Minibinder substitutions against an HTH merR-type domain-containing protein

The target is an HTH merR-type domain-containing protein from Pseudomonadota.

Target sequence: MNISQAAEKTGLSTKQIRDYEKAGLLPLPNRTQSGYRFYNEVDLDRLFFIGNARKVGFSLVQIAELLKLNDNPNRTSREVKQLTEQHIAELEQKINDLNEMLKLLKSWSRICCGNNSPECSILNGLRDH

Starting binder sequence: DDDDEDDRFFGGVYLEFLDVVRRQIRLNGGRNAAAIFRRYFSIFMDMYRRFLAFKERKRRARQ

All structures and outcomes described here are computed, and none comes from an experiment.

Round 1 makes p.Met47Leu in the binder's second helix, and predicted binding is much weaker than for the starting design. Met47 lies against the target's Ala23, Leu60, Val61 and Ala64, a nonpolar patch. With leucine, the binder has no reliable placement. Leucine is also hydrophobic, but it is shorter and branched, so the patch probably depends on methionine's reach and flexibility. The starting design remains the incumbent.

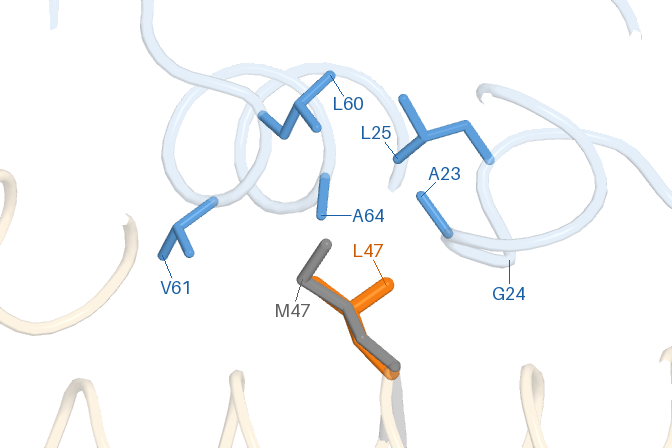
Binder p.Met47Leu, overlaid on the earlier pose near target Ala23, Leu60, Val61 and Ala64, with the old side chain gray, the new one orange and target residues blue. These views use one predicted model apiece and draw its polar contacts as dashes; only those that persist from model to model count as bonds in the text.

In round 2, p.Asp6His in the first helix is predicted to destabilize the complex severely. Asp6 rests against the target's Lys22 and forms a salt bridge with it, whereas the histidine variant cannot be positioned with confidence. A bulkier, mostly neutral ring is likely a poor partner for the positively charged lysine. Asp6 stays.

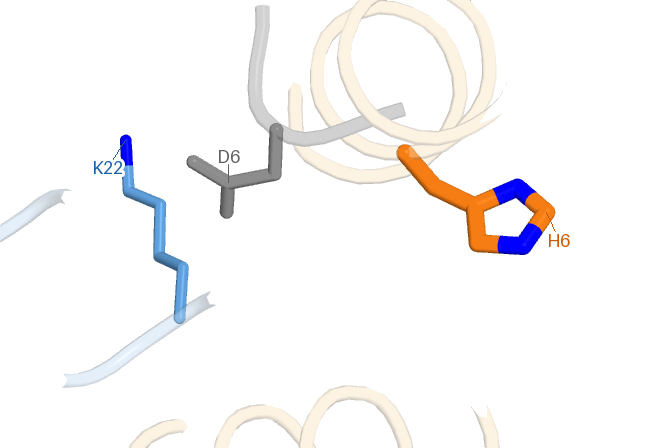
Binder p.Asp6His, overlaid on the earlier pose beside target Lys22.

Round 3 tries p.Phe10Ile, also in the first helix, and the prediction is essentially unchanged. Phe10 only grazes the target's Lys22 and Ala23, and isoleucine makes no lasting contact. Elsewhere, binder Arg26 gains a salt bridge to target Asp97, while binder Met47 loses touch with target Ala23. The aromatic ring appears dispensable when another hydrophobic group replaces it, but the incumbent keeps Phe10.

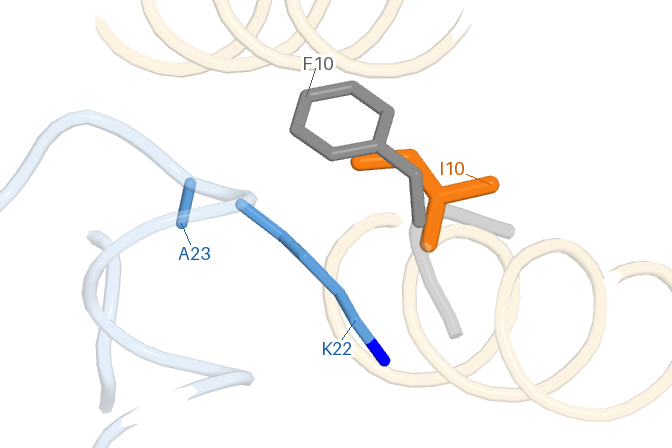
Binder p.Phe10Ile with target Lys22 and Ala23.

With p.Gly12Phe in round 4, predicted affinity increases. Gly12, in the first helix, has no side chain and no consistent contact with the target. Phenylalanine reaches the target's Leu60, and binder Val20 picks up a contact with target Val61. Covering more nonpolar surface may explain the gain, as may replacing a flexible glycine with a residue better suited to a helix. This variant becomes the incumbent.

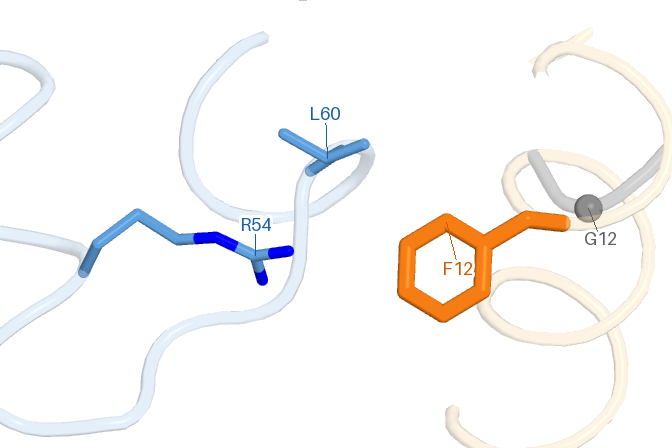
Binder p.Gly12Phe with target Arg54 and Leu60.

Round 5 introduces p.Glu16Trp, which comes out far behind in the prediction. From the first helix, Glu16 forms a salt bridge with the target's Arg54, touches Ser59 and hydrogen-bonds to the backbone of Leu60. The tryptophan variant has no dependable binding geometry. Its large ring cannot accept hydrogen bonds as a carboxylate does, and it probably crowds the site as well. The substitution is dropped.

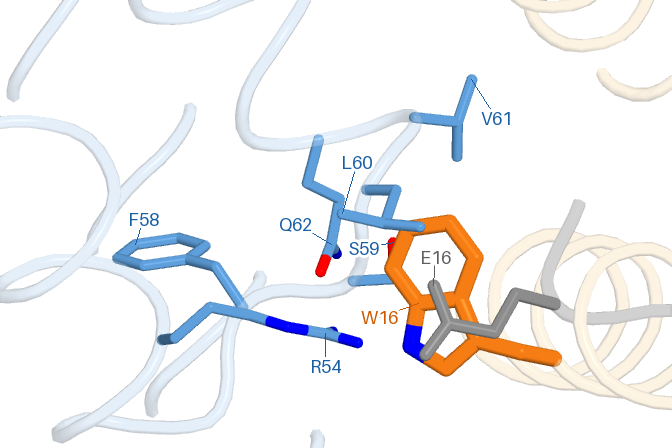
Binder p.Glu16Trp, overlaid on the earlier pose near target Arg54, Ser59, Leu60 and Val61.

Predicted binding is weaker with p.Phe9Trp, the substitution in round 6. Phe9, in the first helix, sits against the target's Asp19, Lys22, Ala23 and Leu60. Tryptophan adds a hydrogen bond to Asp19 and still meets Lys22 and Ala23, but not Leu60. Binder Phe12 also loses target Leu60, and binder Met47 loses target Ala23. The larger ring seems to disturb the surrounding nonpolar fit by more than its hydrogen bond repays, and Phe9 is retained.

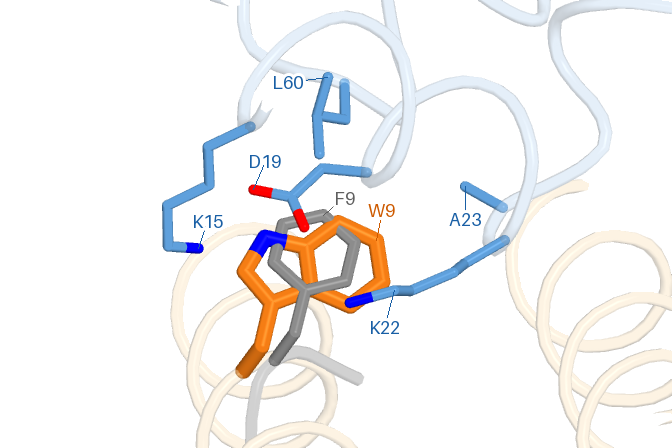
Binder p.Phe9Trp with target Asp19, Lys22, Ala23 and Leu60.

In round 7, p.Val20Tyr is predicted to destabilize the complex. Val20, further along the first helix, touches the target's Val61 and Gln62. Tyrosine keeps both, hydrogen-bonds to Gln62 and extends to Glu90. However, binder Phe9 parts from target Leu60, binder Leu27 parts from target Ala89, and binder Arg39 loses its hydrogen bond to target Gln86. Making room for the ring may shift the binder, so that local gains are paid for elsewhere. Val20 stays.

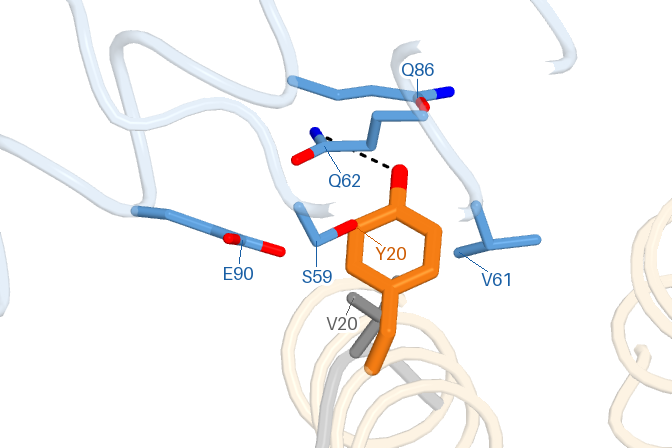
Binder p.Val20Tyr with target Val61, Gln62 and Glu90.

Round 8 makes p.Val13Ile in the first helix, and it comes out level with the incumbent in the prediction. Val13 is only marginally in contact with the target's Ala23 and Leu60, while the slightly longer isoleucine settles against Leu60. In exchange, binder Phe12 loses that same leucine, and binder Glu16 loses its contacts with target Arg54 and Ser59. This looks like a redistribution of contacts with no net benefit, and it is not carried forward.

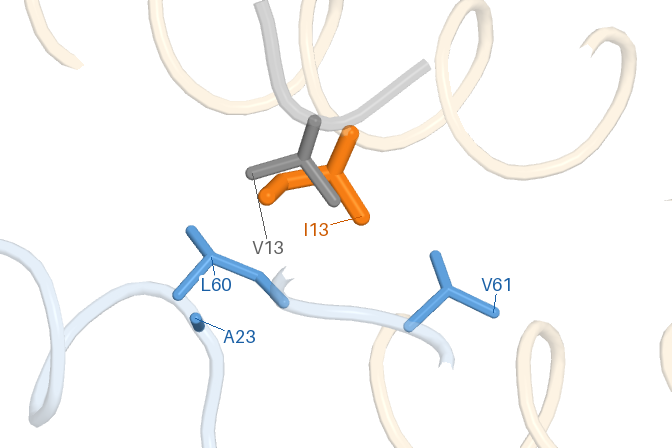
Binder p.Val13Ile with target Ala23, Leu60 and Val61.

For p.Met47His in round 9, predicted affinity decreases sharply. Methionine's contacts with the target's Ala23, Leu60, Val61 and Ala64 give way to an uncertain arrangement of the two chains. Histidine is rigid and polar, and these hydrocarbon side chains offer its nitrogens no hydrogen-bonding partner. Both shape and polarity probably count against it, and the incumbent is unchanged.

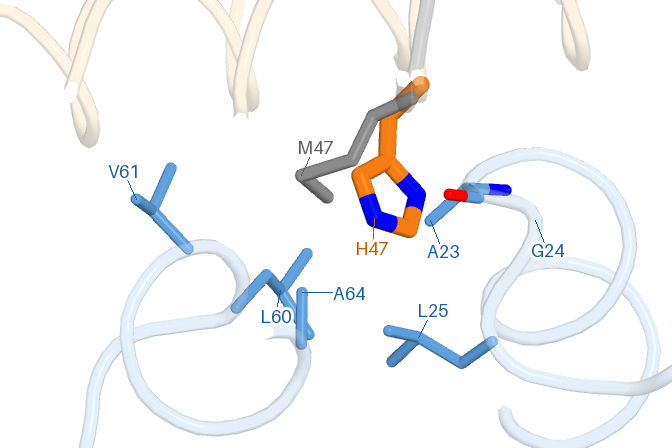
Binder p.Met47His with target Ala23, Leu60, Val61 and Ala64.

Round 10 tests p.Glu16Asp, and predicted binding is stronger. Aspartate gives up glutamate's salt bridge to the target's Arg54. It instead hydrogen-bonds to Ser59 and to the backbone of both Leu60 and Val61, and it also lies against Val61. Here a target loop runs into a helix, and the exposed backbone NH groups at the start of a helix are good partners for a carboxylate. The shorter side chain plausibly presents its charge to them at a better distance. Elsewhere, binder Tyr40 gains a hydrogen bond to target Glu65, and binder Ile43 loses contact with target Val61. The new incumbent carries both Phe12 and Asp16.

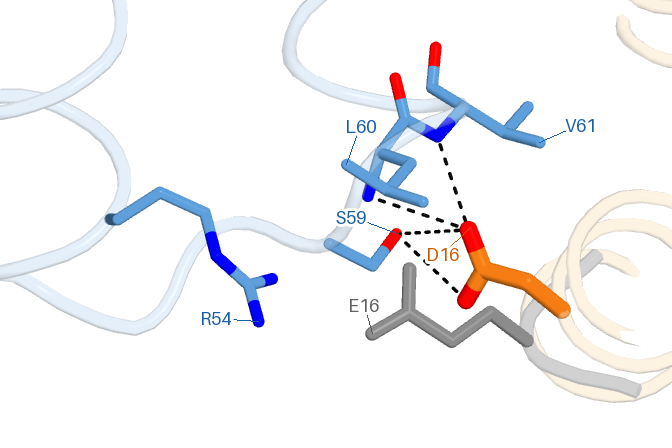
Binder p.Glu16Asp with target Arg54, Ser59, Leu60 and Val61.

In round 11, p.Phe10Asp is predicted to destabilize the complex greatly. Phe10 has only faint contact with the target's Lys22 and Ala23, yet with aspartate no clear binding mode emerges. The direct contacts do not explain so large an effect. Since isoleucine is tolerated here, the position may need hydrophobic character, either to support the binder's fold or to keep charge away from the nonpolar part of the interface. Phe10 is kept.

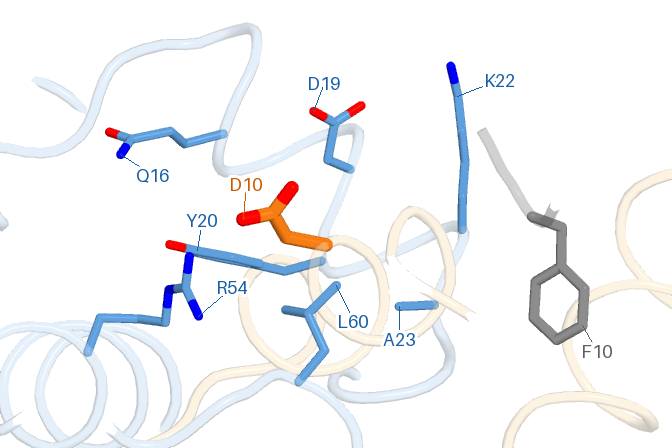
Binder p.Phe10Asp, overlaid on the earlier pose near target Asp19, Lys22 and Ala23.

Round 12 substitutes p.Met47Trp, and the variant falls far behind in the prediction. Where methionine fits among the target's Ala23, Leu60, Val61 and Ala64, tryptophan leaves the binder's position unresolved. The ring is largely hydrophobic, but it is probably too broad and stiff for a space that suits a slender chain. It is not adopted.

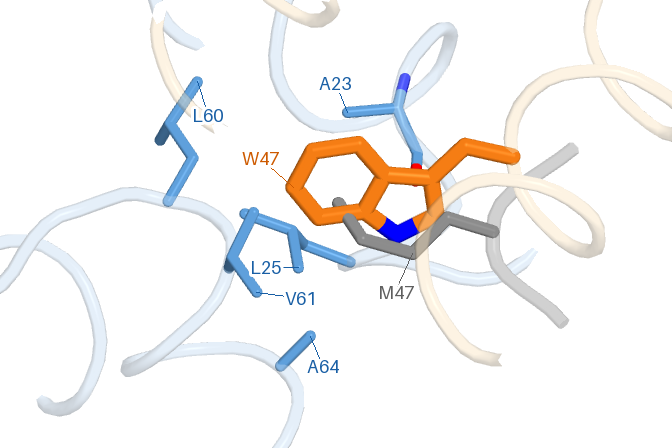
Binder p.Met47Trp with target Ala23, Leu60, Val61 and Ala64.

Predicted binding is much weaker with p.Met47Val in round 13. Valine retains contact with the target's Ala23 but does not reach Leu60, Val61 or Ala64. Binder Val13 gains a contact with target Leu60, while further along the second helix binder Phe54 loses target Leu28 and binder Arg57 loses its hydrogen bond to the backbone of target Pro29. Valine likely leaves the patch underfilled. Together with leucine, histidine and tryptophan, it suggests that methionine's particular length and shape matter. Met47 stays.

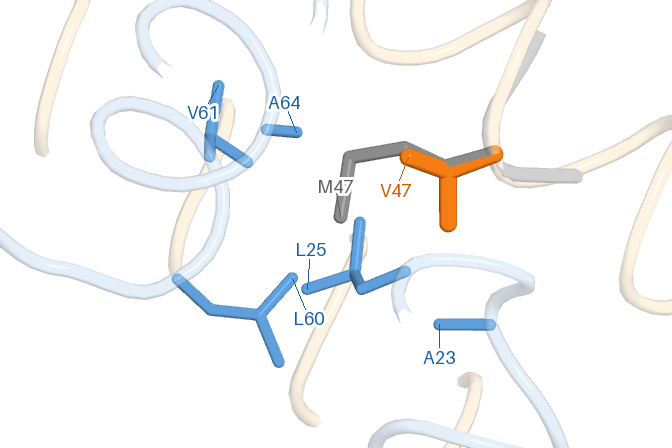
Binder p.Met47Val with target Ala23, Leu60, Val61 and Ala64.

Round 14 brings p.Phe9Glu, and predicted affinity decreases steeply. In the incumbent, Phe9 covers the target's Asp19, Lys22 and Ala23, whereas the glutamate variant yields no trustworthy arrangement. Glutamate could in principle pair with Lys22, but it removes the aromatic surface and puts a negative charge near Asp19. With the tryptophan result, this points to a site suited to a nonpolar ring of moderate size. The incumbent stands.

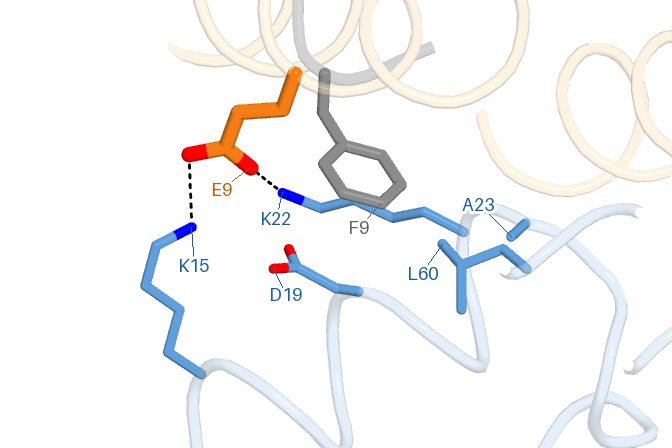
Binder p.Phe9Glu, overlaid on the earlier pose near target Asp19, Lys22 and Ala23.

In round 15, p.Ile43Val leaves predicted binding about the same. Ile43, in the second helix, leans on the target's Ala64 and Glu65, and valine does likewise, with no contact changes elsewhere. Isoleucine's extra carbon appears to contribute little here. With nothing gained, the incumbent keeps Ile43.

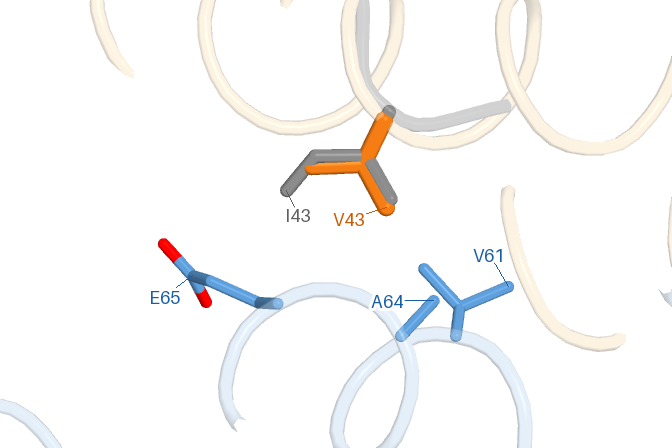
Binder p.Ile43Val with target Val61, Ala64 and Glu65.

Round 16 makes p.Asp6Glu, which comes out behind in the prediction. Glutamate still touches the target's Lys22, but aspartate's salt bridge is gone, and binder Phe51 also loses its contact with that lysine. The charge is the same, so the longer side chain probably carries it out of position. Asp6 is retained.

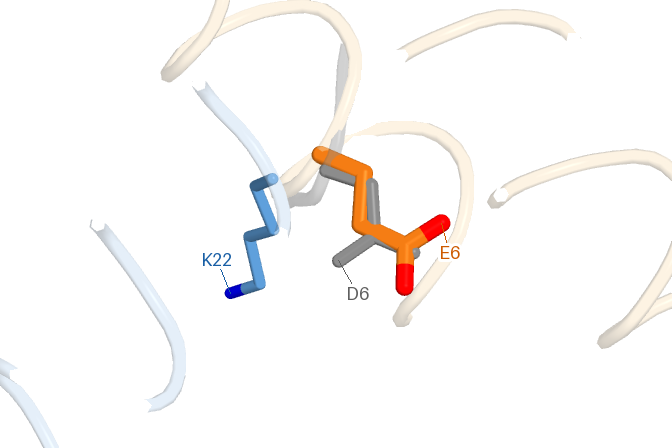
Binder p.Asp6Glu with target Lys22.

With p.Asp6Asn in round 17, predicted binding is weaker. Asparagine is close to aspartate in size and stays against the target's Lys22, but a neutral hydrogen bond replaces the salt bridge. Glutamate keeps the charge, asparagine keeps the length and histidine keeps neither, so their outcomes together suggest that both properties matter. The substitution is not kept.

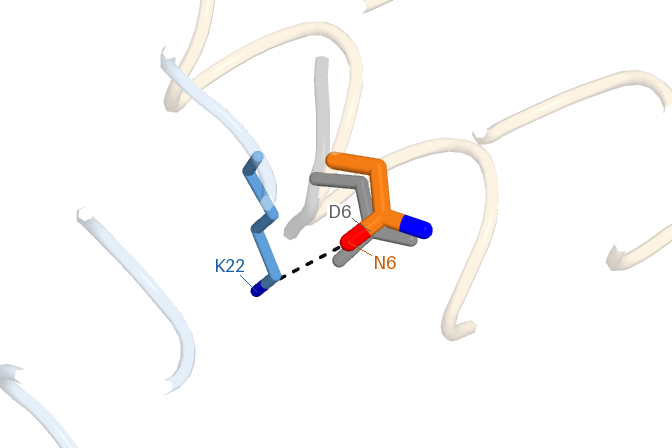
Binder p.Asp6Asn with target Lys22.

The best design overall is the incumbent from round 10, which carries p.Gly12Phe and p.Glu16Asp. It comes out far ahead of the starting design in the prediction, and its interface is modelled with confidence.

Final binder sequence: DDDDEDDRFFGFVYLDFLDVVRRQIRLNGGRNAAAIFRRYFSIFMDMYRRFLAFKERKRRARQ

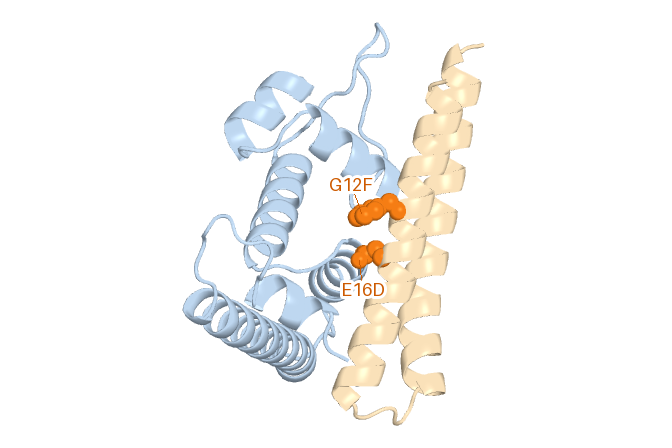
The whole final complex, with the target pale blue, the binder pale orange and the side chains changed by p.Gly12Phe and p.Glu16Asp as orange spheres.

Against this target, the predictions favor a closely fitted nonpolar center with short acidic side chains placed beside it. Binder position 47 does best with methionine, which spans the target's Ala23, Leu60, Val61 and Ala64, and position 9 with phenylalanine over the target's Asp19, Lys22 and Ala23. Aspartate is preferred at position 6, for the salt bridge to target Lys22, and at position 16, for hydrogen bonds to target Ser59 and the backbone of Leu60 and Val61. Phenylalanine is favored over glycine at position 12, although its contact with target Leu60 does not persist in the final model, so the reason is uncertain.

The final model also pairs binder Arg23 and Gln24 with target Glu90 and binder Arg39 and Tyr40 with target Glu65, and it places binder Arg50, Phe51, Phe54 and Arg57 along the target stretch from Lys22 to Arg31. These positions are not varied, so their preferences are untested. There is some latitude at binder position 10, which takes phenylalanine or isoleucine, and at positions 13 and 43, which take valine or isoleucine. The predictions argue against branched or ring-bearing replacements for Met47, negative charge at positions 9 and 10, a longer or uncharged residue at position 6, and larger aromatics at positions 9, 16 and 20, even where these add a hydrogen bond.